# Design review: a nanobody against a Bacillota DNA-binding protein

The target was a DNA-binding protein from Bacillota.

Target sequence: MMMEMELSVQKAKENNIDIEECYKKVDDFFRKHGVKKIGKGIYKGNKKDFDTFMKAQWDLPTTAWFLKIVDNWYFRYEGDTIEYREDALKSYYEVEARYADFVW

Starting nanobody (numbered sequentially, not by an antibody scheme): QVQLVESGGGLVQPGGSLRLSCAASGFKSIYSRMNWVRQPPGKGLEWVSGIHPIPDSTTYADSVEGRFTIIRDNDKKMVYLQMTSLKTEDTAVYYCARETEDSDDIDDRELLVEGQGTQVTVSS

The two are predicted to dock like this:
């Protein structure tokens, strides 16, 4: 399992957000849970790390910064190629649109 | 204004069952994760279970896994905790809780306990 996250330097500046601190927060989260960082904003785990990746997927959009500055956000299942990766931003906004009239 | 109202607590014998309810209102996020937490006599709060609204992804504390089931009914704006095989150590005040929003860190989520809770007493 892999997560890939690309944050925008330009959007971070426009929002007065420290982009390197944002990367560090995500790096620290995955490192704390034993998930390997394999590149900037790129994290690789195995089947035992499923709950850690699920938490990242659910919690990142609710942070004060993520949706303001993210450019690309992908998840890959084991054996997937870059061409068949899940676009997590597309998935997020499709669910939001489907339930736009739902409120608690 | 956010309102969380817990109910369904009571006195049960060990091995018994009970279903707690949480009526929730006053927040608009479709991604509000809901939780149950409990406070045993003379102890601090401990997390019991959580449920994501869409899809219905559930998580449990080790001490209750296999015995408790968290359920979400979006149409009724209710969260439930179905408890079975109750033990005396499950005695506590139970609260439903929502997570903080707009945190700067994905590990920086806190559970907001906003209701009065419901007492569960497991005793012979």
């Amino acid at each position: 399992m892999m997560m890939e996250m690309e944050l925008s330097v330009q959007k971070a500046k426009e929002n007065n957000i420290d982009i390197e601190e944002c990367y560090k927060k995500v790096d620290d989260f995955f490192r704390k849970h034993g998930v390997k960082k394999i590149g900037k904003g790129i994290y690789k785990g195995n089947k035992k790390d499923f709950d850690t990746f699920m938490k990242a997927q659910w919690d990142l959009p609710t942070t004060a910064w993520f949706l303001k500055i993210v450019d690309n956000w992908y998840f890959r299942y084991e054996g997937d190629t870059i061409e068949y990766r899940e676009d997590a931003l597309k998935s997020y906004y499709e669910v939001e649109a489907r339930y736009a009239d739902f409120v608690w | 204004q956010v309102q969380l109202v817990e109910s369904g607590g009571g006195l049960v014998q060990p091995g018994g069952s009970l279903r707690l309810s949480c009526a929730a209102s006053g927040f608009k996020s479709i991604y509000s994760r809901m939780n149950w937490v409990r406070q045993p006599p003379g102890k601090g709060l401990e997390w019991v279970s959580g449920i994501h609204p869409i899809p219905d992804s559930t998580t449990y504390a080790d001490s209750v896994e296999g015995r408790f089931t968290i359920i979400r009914d979006n149409d009724k704006k209710m969260v439930y905790l179905q408890m079975t095989s109750l033990k005396t150590e499950d005695t506590a005040v139970y609260y439903c809780a929502r997570e903080t929003e707009d945190s700067d860190d994905i590990d920086d989520r806190e559970l907001l306990v906003e209701g009065q809770g419901t007492q569960v007493t497991v005793s012979s």

Nothing was measured experimentally; all structures and binding effects were computational predictions.

## 1. F27→Y/S57→V

The swaps F27→Y/S57→V, in the binder's CDR1 and CDR2 loops, were predicted to be neutral, and the starting design remained the incumbent. Neither design could be placed reliably on the target, so there were no contacts to compare.

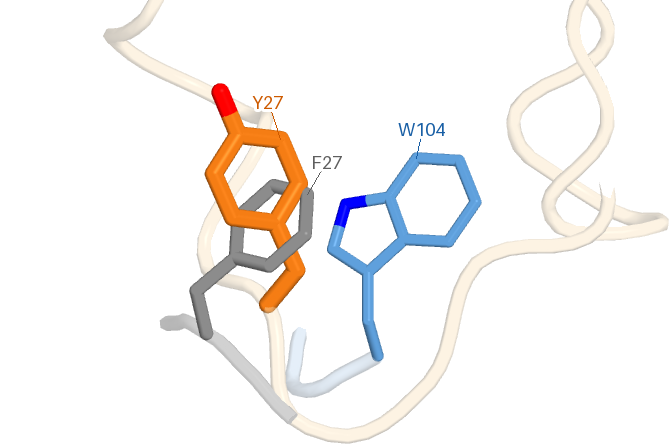
F27→Y near target W104, with the old binder laid onto the new pose, the old side chain gray, the new one orange and the target blue. Throughout, dashed lines are the polar contacts of just the one model drawn; the discussion ignores those that don't recur across predictions.

## 2. Y31→F/R109→P

Y31→F/R109→P scored level with the incumbent and was not kept. It removed a hydroxyl from CDR1 and replaced a positive charge in CDR3 with rigid proline, leaving the binding mode unresolved.

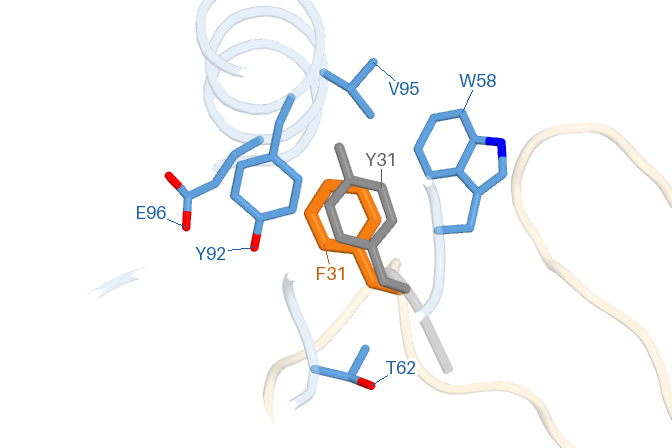
Y31→F with target W58, T62, Y92, V95 and E96.

## 3. G26→L/D102→F

The variant G26→L/D102→F was computed to be unfavorable and was dropped. Both swaps added hydrophobic bulk, in CDR1 and CDR3 respectively, but without a dependable pose the cause was unclear.

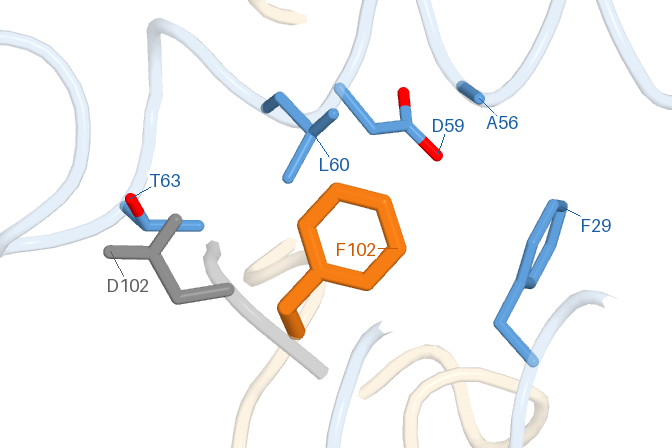
D102→F with target F29, D59, L60 and T63, the old binder overlaid on the new pose.

## 4. D104→Y

On its own, D104→Y was predicted to be harmless but offered no gain. Trading an acid for an aromatic ring in CDR3 did not settle where the nanobody sat, and the incumbent stayed.

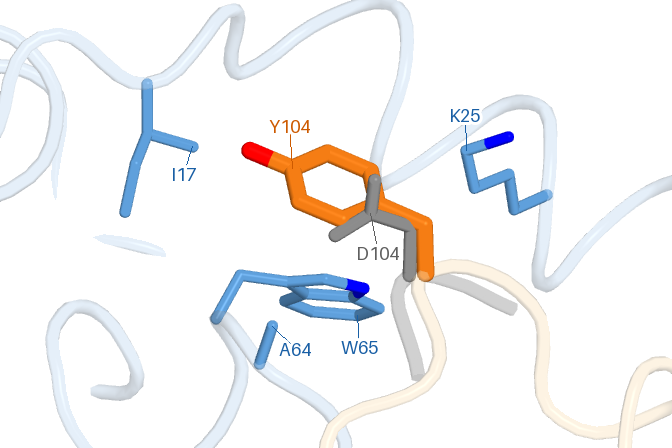
D104→Y with target I17, K25, A64 and W65.

## 5. F27→L/I106→E

F27→L/I106→E was inferior by the score and was discarded. CDR1 lost an aromatic ring and a hydrophobic CDR3 residue became acidic, with no trustworthy contacts to show which mattered.

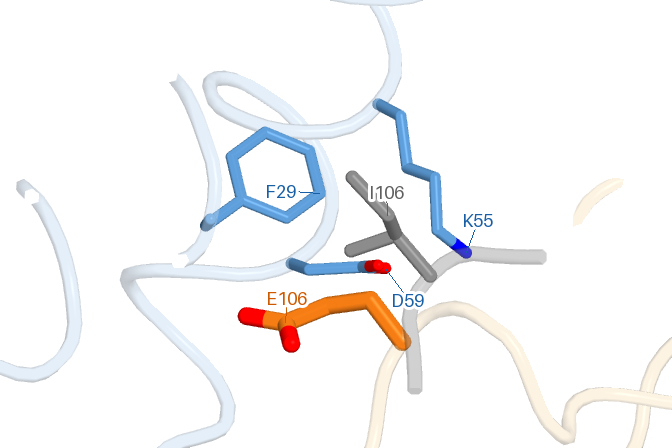
I106→E with target F29, K55 and D59, the old binder superimposed on the new pose.

## 6. I106→S/R109→S

With I106→S/R109→S in CDR3, the design scored below the incumbent and was set aside. Its placement was again uncertain. Like variant 5, it made binder I106 polar, which suggested a preference for a hydrophobic residue there, although neither variant isolated that swap.

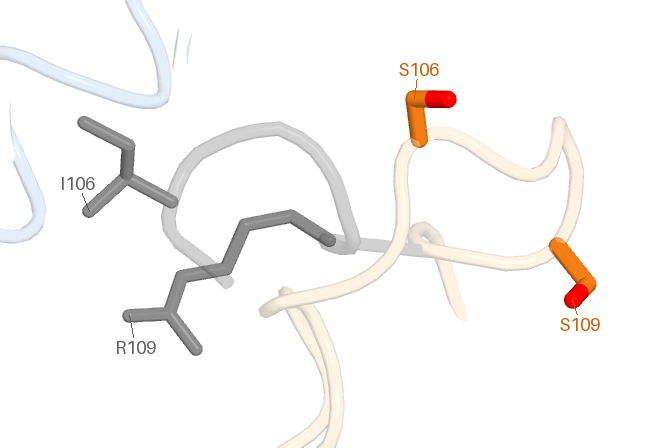
I106→S/R109→S, with the old binder laid onto the new pose and no target residue near enough to draw.

## 7. G26→H/F27→L

The adjacent CDR1 swaps G26→H/F27→L were computed to be neutral and were not retained. No reliable pose emerged. Tolerance of F27→L here pointed, tentatively, to I106→E as the liability in variant 5.

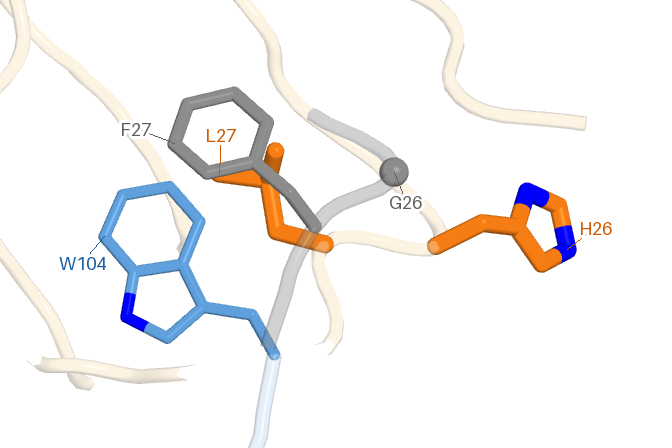
G26→H/F27→L with target W104.

## 8. H52→I

H52→I was comparable to the incumbent by the score and did not replace it. With a purely hydrophobic side chain at this CDR2 position, the complex remained poorly defined.

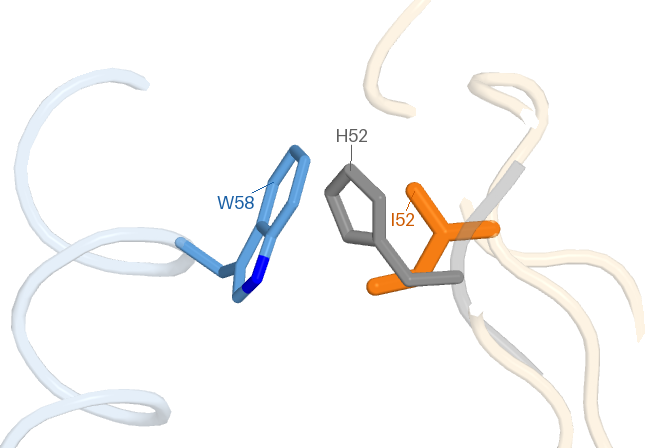
H52→I with target W58.

## 9. E101→T/R109→S

The prediction for E101→T/R109→S was neutral, so the incumbent stood. Two charged CDR3 residues became small and polar, and the pose stayed doubtful. Because R109→S was tolerated here, I106→S seemed the likelier source of the loss in variant 6.

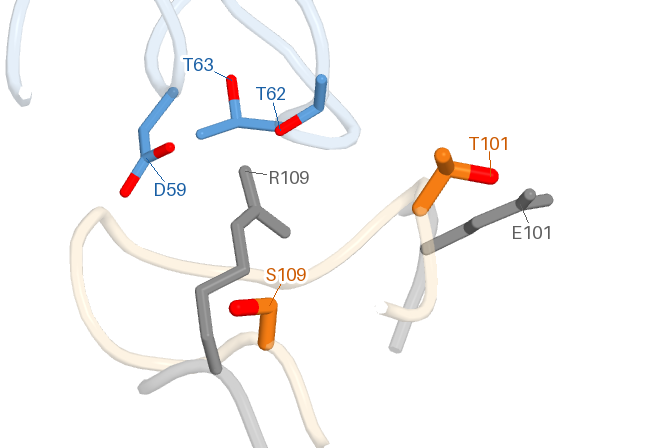
E101→T/R109→S with target D59, T62 and T63.

## 10. D104→M

D104→M scored about the same as the incumbent, still the starting design, and was not adopted. Like tyrosine before it, flexible, nonpolar methionine at this position yielded no interpretable interface.

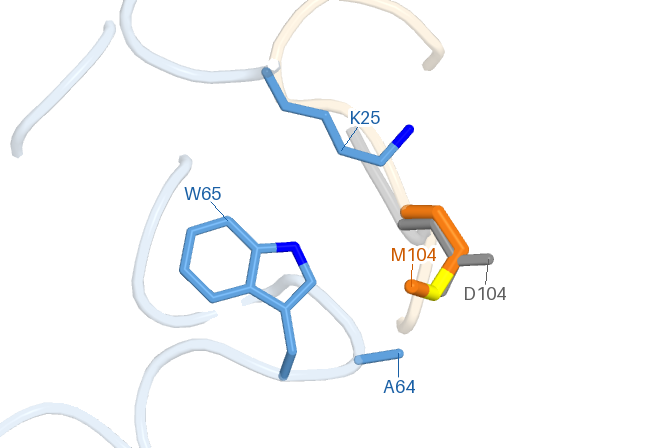
D104→M with target K25, A64 and W65.

## 11. P53→L/D107→E

P53→L/D107→E was predicted to be beneficial and became the incumbent. The nanobody now took a well-defined position on the target. In CDR2, L53 rested against the target's C-terminal W104. In CDR3, E107 formed a salt bridge with target K32, hydrogen-bonded to H33, and lay against F29, H33 and K55.

Glutamate is one methylene longer than aspartate, which may have brought the carboxylate within reach of the target helix bearing K32 and H33. Leucine may have relieved proline's backbone constraint while adding nonpolar surface. The swaps came together, so neither could take the credit alone.

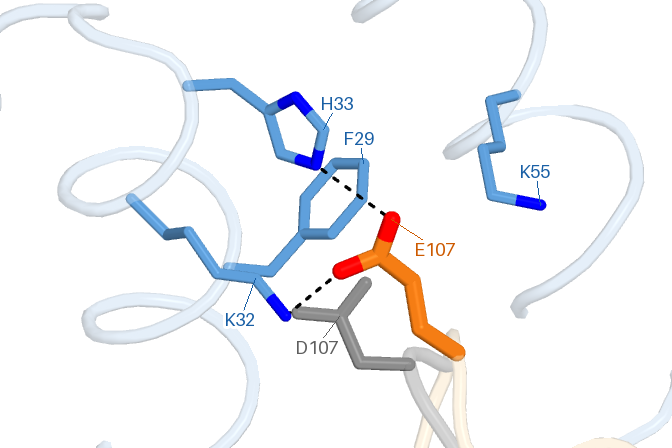
D107→E with target F29, K32, H33 and K55.

## 12. F27→W

The single swap F27→W was computed to be neutral and was not carried forward. Binder F27 had packed against target W104 and shared a main-chain hydrogen bond with it. W27 only grazed target V103 and W104, and binder framework residue V79 also lost its contact with W104. The larger ring appeared to fit the target's tail less closely, and the contacts did not explain why this cost so little.

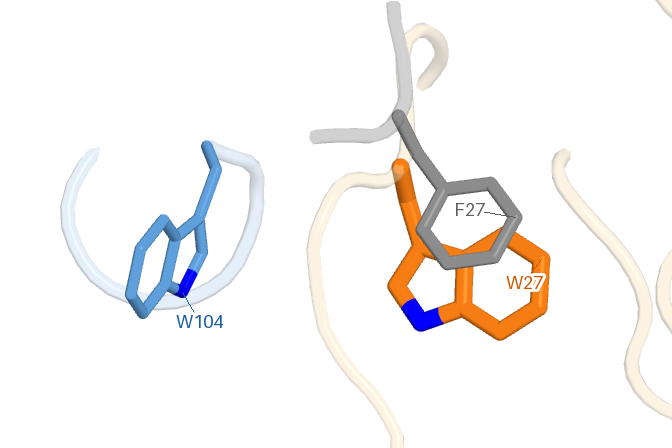
F27→W with target W104.

## 13. Y31→N/D102→N

Y31→N/D102→N scored on a par with the incumbent, which stayed. Binder Y31 had lain against target Q57, W58, P61 and Y92, whereas N31 only hydrogen-bonded to Y92. Binder I54 also lost its packing against target Y99, as did binder R109 against target D59. The new hydrogen bond may have offset some of these losses.

Binder N102 behaved like the aspartate, keeping a main-chain hydrogen bond with target T62 and contact with A64. Those interactions apparently needed no negative charge.

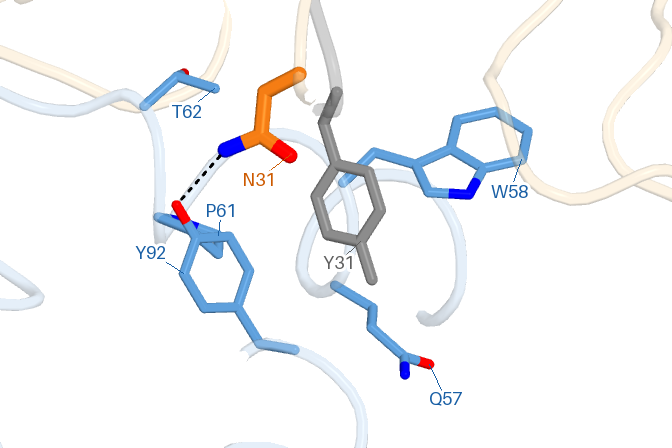
Y31→N with target Q57, W58, P61, T62 and Y92.

## 14. Y31→F/D102→F

The pairing Y31→F/D102→F was predicted to be deleterious and was rejected. The pose became unreliable again, so neither the ring packing of binder position 31 nor the backbone bond from position 102 to target T62 could be traced.

D102→F had now appeared in two unfavorable variants, while asparagine had been tolerated. A reasonable inference was that a bulky aromatic disturbed this part of CDR3, though the swap was never tested alone.

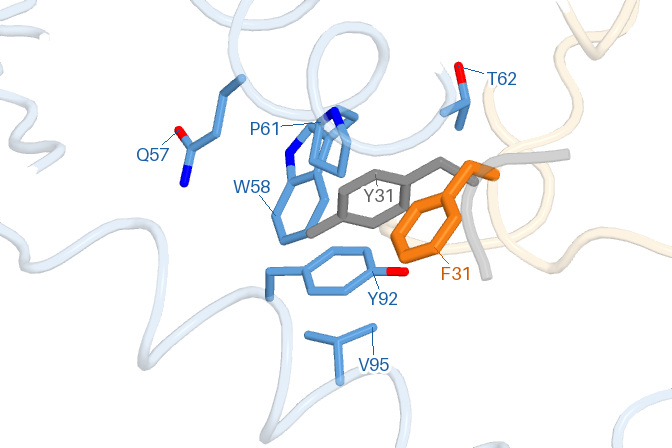
Y31→F with target Q57, W58, P61, Y92 and V95.

## 15. Y31→F/D104→M

Y31→F/D104→M was superior by the score, and both swaps joined the incumbent. Lacking the hydroxyl, binder F31 kept target W58 and Y92 but exchanged Q57 and P61 for V95, a nonpolar setting suited to phenylalanine. Binder D104 had made backbone hydrogen bonds to target K25 and W65. M104 kept the bond to W65 and packed against both residues, as methionine can along a lysine stem and an indole ring.

Elsewhere, binder D105 gained a salt bridge with target K25, and binder I30 and L53 reached target F102. Binder H52 and S57 lost contact with target W58, and binder D102 with target A64.

Both swaps had appeared in neutral variants of the starting design, so their value may have depended on the pose that came with variant 11, or on each other. Their shares of the gain could not be separated.

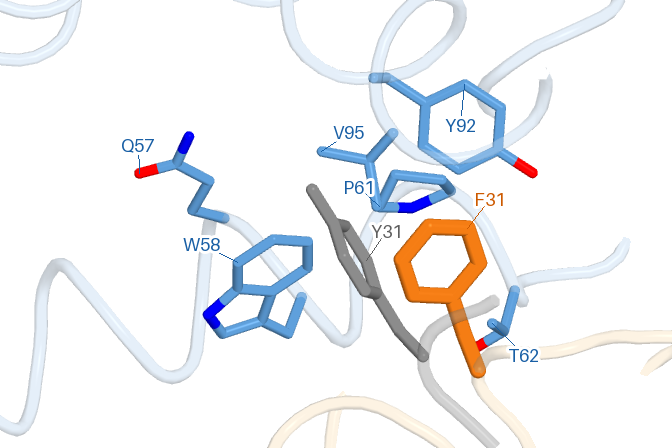
Y31→F beside target Q57, W58, P61, Y92 and V95.

## 16. H52→R

H52→R scored far above the incumbent and replaced it. Binder H52 had made no consistent contact with the target. R52 lay against target W58, hydrogen-bonded to its backbone and formed a salt bridge with D59. Nearby, binder L53 moved from target F102 to Y99, and binder I30 lost target V95.

This large gain belonged to a single swap. Arginine probably suited the site because its long side chain could cover the tryptophan while delivering a positive charge and hydrogen-bond donors to the neighboring acid and backbone. Isoleucine, neutral in variant 8, offered no such polar chemistry, although it was tried in a different background.

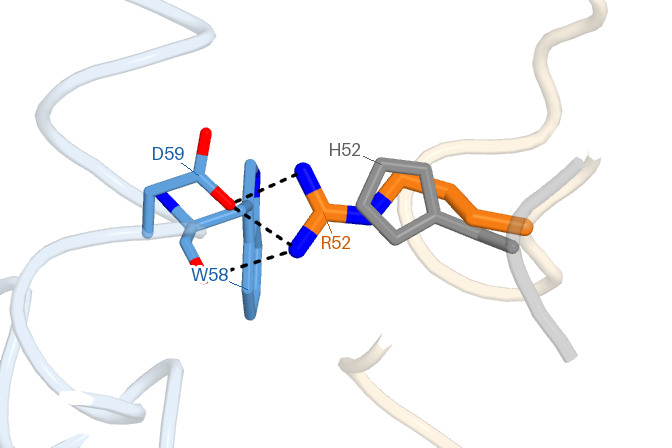
H52→R with target W58 and D59.

## 17. D105→G

The CDR3 swap D105→G was predicted to be harmful and was not kept. It removed the salt bridge to target K25, leaving glycine only brushing K25 and T63. Neighboring contacts went too: binder M104 came off target K25, binder I106 traded target V26 for K55, and binder D108 lost its salt bridge with target K32. The aspartate likely both paired with the lysine and helped hold the loop in register, which flexible glycine could not do.

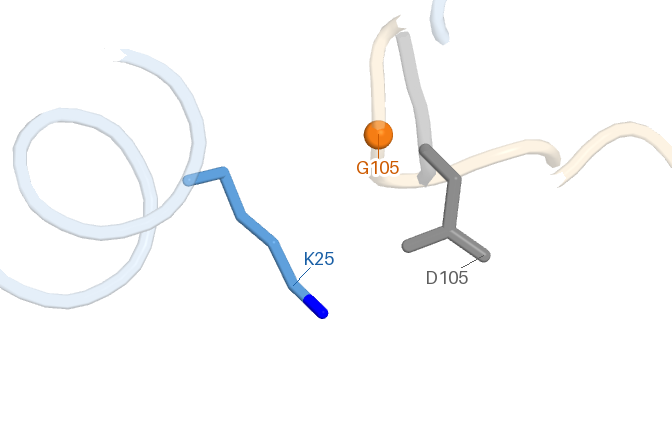
D105→G with target K25.

## 18. R52→N/I54→Y

R52→N/I54→Y was computed to be strongly unfavorable, and the incumbent held. Binder N52 still touched target W58 but lacked the bond to its backbone and the salt bridge to D59. Binder I54 had sat against target W58, V95 and Y99. Y54 instead packed against Q57, W73, S91 and Y92, with hydrogen bonds to Q57, S91 and the A88 backbone.

Binder F31 lost target W58. Binder R33 picked up that ring and moved away from the like-charged target K55, but lost its own salt bridge to D59. The new contacts apparently could not make up for leaving that acid unpaired, though the bulkier tyrosine may also have contributed to the loss.

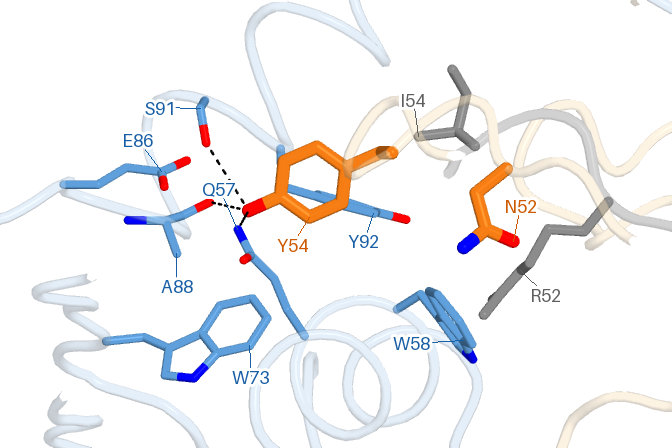
R52→N/I54→Y with target Q57, W58, W73, A88, S91 and Y92.

## 19. R52→F/M104→D

R52→F/M104→D was far inferior by the score and was rejected. Binder F52 retained packing against target W58 but none of arginine's polar bonds. Binder D104 returned to backbone hydrogen bonds with target K25 and W65, without methionine's packing. Binder D105 lost its salt bridge to target K25, and binder I106 lost target V26, while new backbone bonds formed to target T62 and K55.

Either swap could have contributed. Taken with variant 18, the result suggested that touching target W58 was not enough at binder position 52.

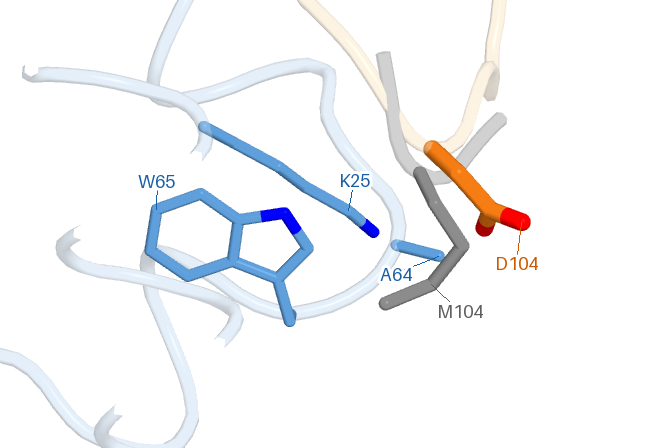
M104→D with target K25, A64 and W65.

## The final design

The best design was variant 16, carrying Y31→F/H52→R/P53→L/D104→M/D107→E. It scored far above the starting nanobody, and its interface was predicted with confidence.

Final sequence: QVQLVESGGGLVQPGGSLRLSCAASGFKSIFSRMNWVRQPPGKGLEWVSGIRLIPDSTTYADSVEGRFTIIRDNDKKMVYLQMTSLKTEDTAVYYCARETEDSMDIEDRELLVEGQGTQVTVSS

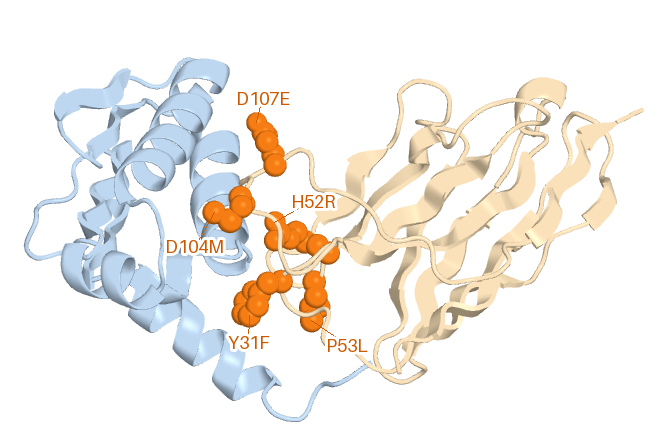
The final complex, with the target pale blue, the binder pale orange and side chains that differ from the start as orange spheres.

## What this target wants from a binder

The predictions most clearly favored arginine at binder position 52, engaging target W58 and D59, with binder R33 also pairing with that acid. Around it they favored nonpolar side chains: binder F31, L53 and I54 covered the patch formed by target W58, Y92, V95 and Y99. The target's terminal W104 nestled among binder A24, F27, M34, R72, K77 and V79, and enlarging F27 brought no predicted benefit.

In CDR3, the predictions favored alternating hydrophobic and acidic residues. Binder M104 lay against target K25 and W65, and binder I106 against target V26, F29 and L60. Binder D105 paired with target K25, while binder E107 and D108 paired with target K32.

The clearest swap to avoid was D105→G. On the evidence of paired swaps, the predictions also disfavored replacing R52 with asparagine or phenylalanine and, less certainly, placing tyrosine at binder position 54, phenylalanine at 102, aspartate at 104 or a polar residue at 106.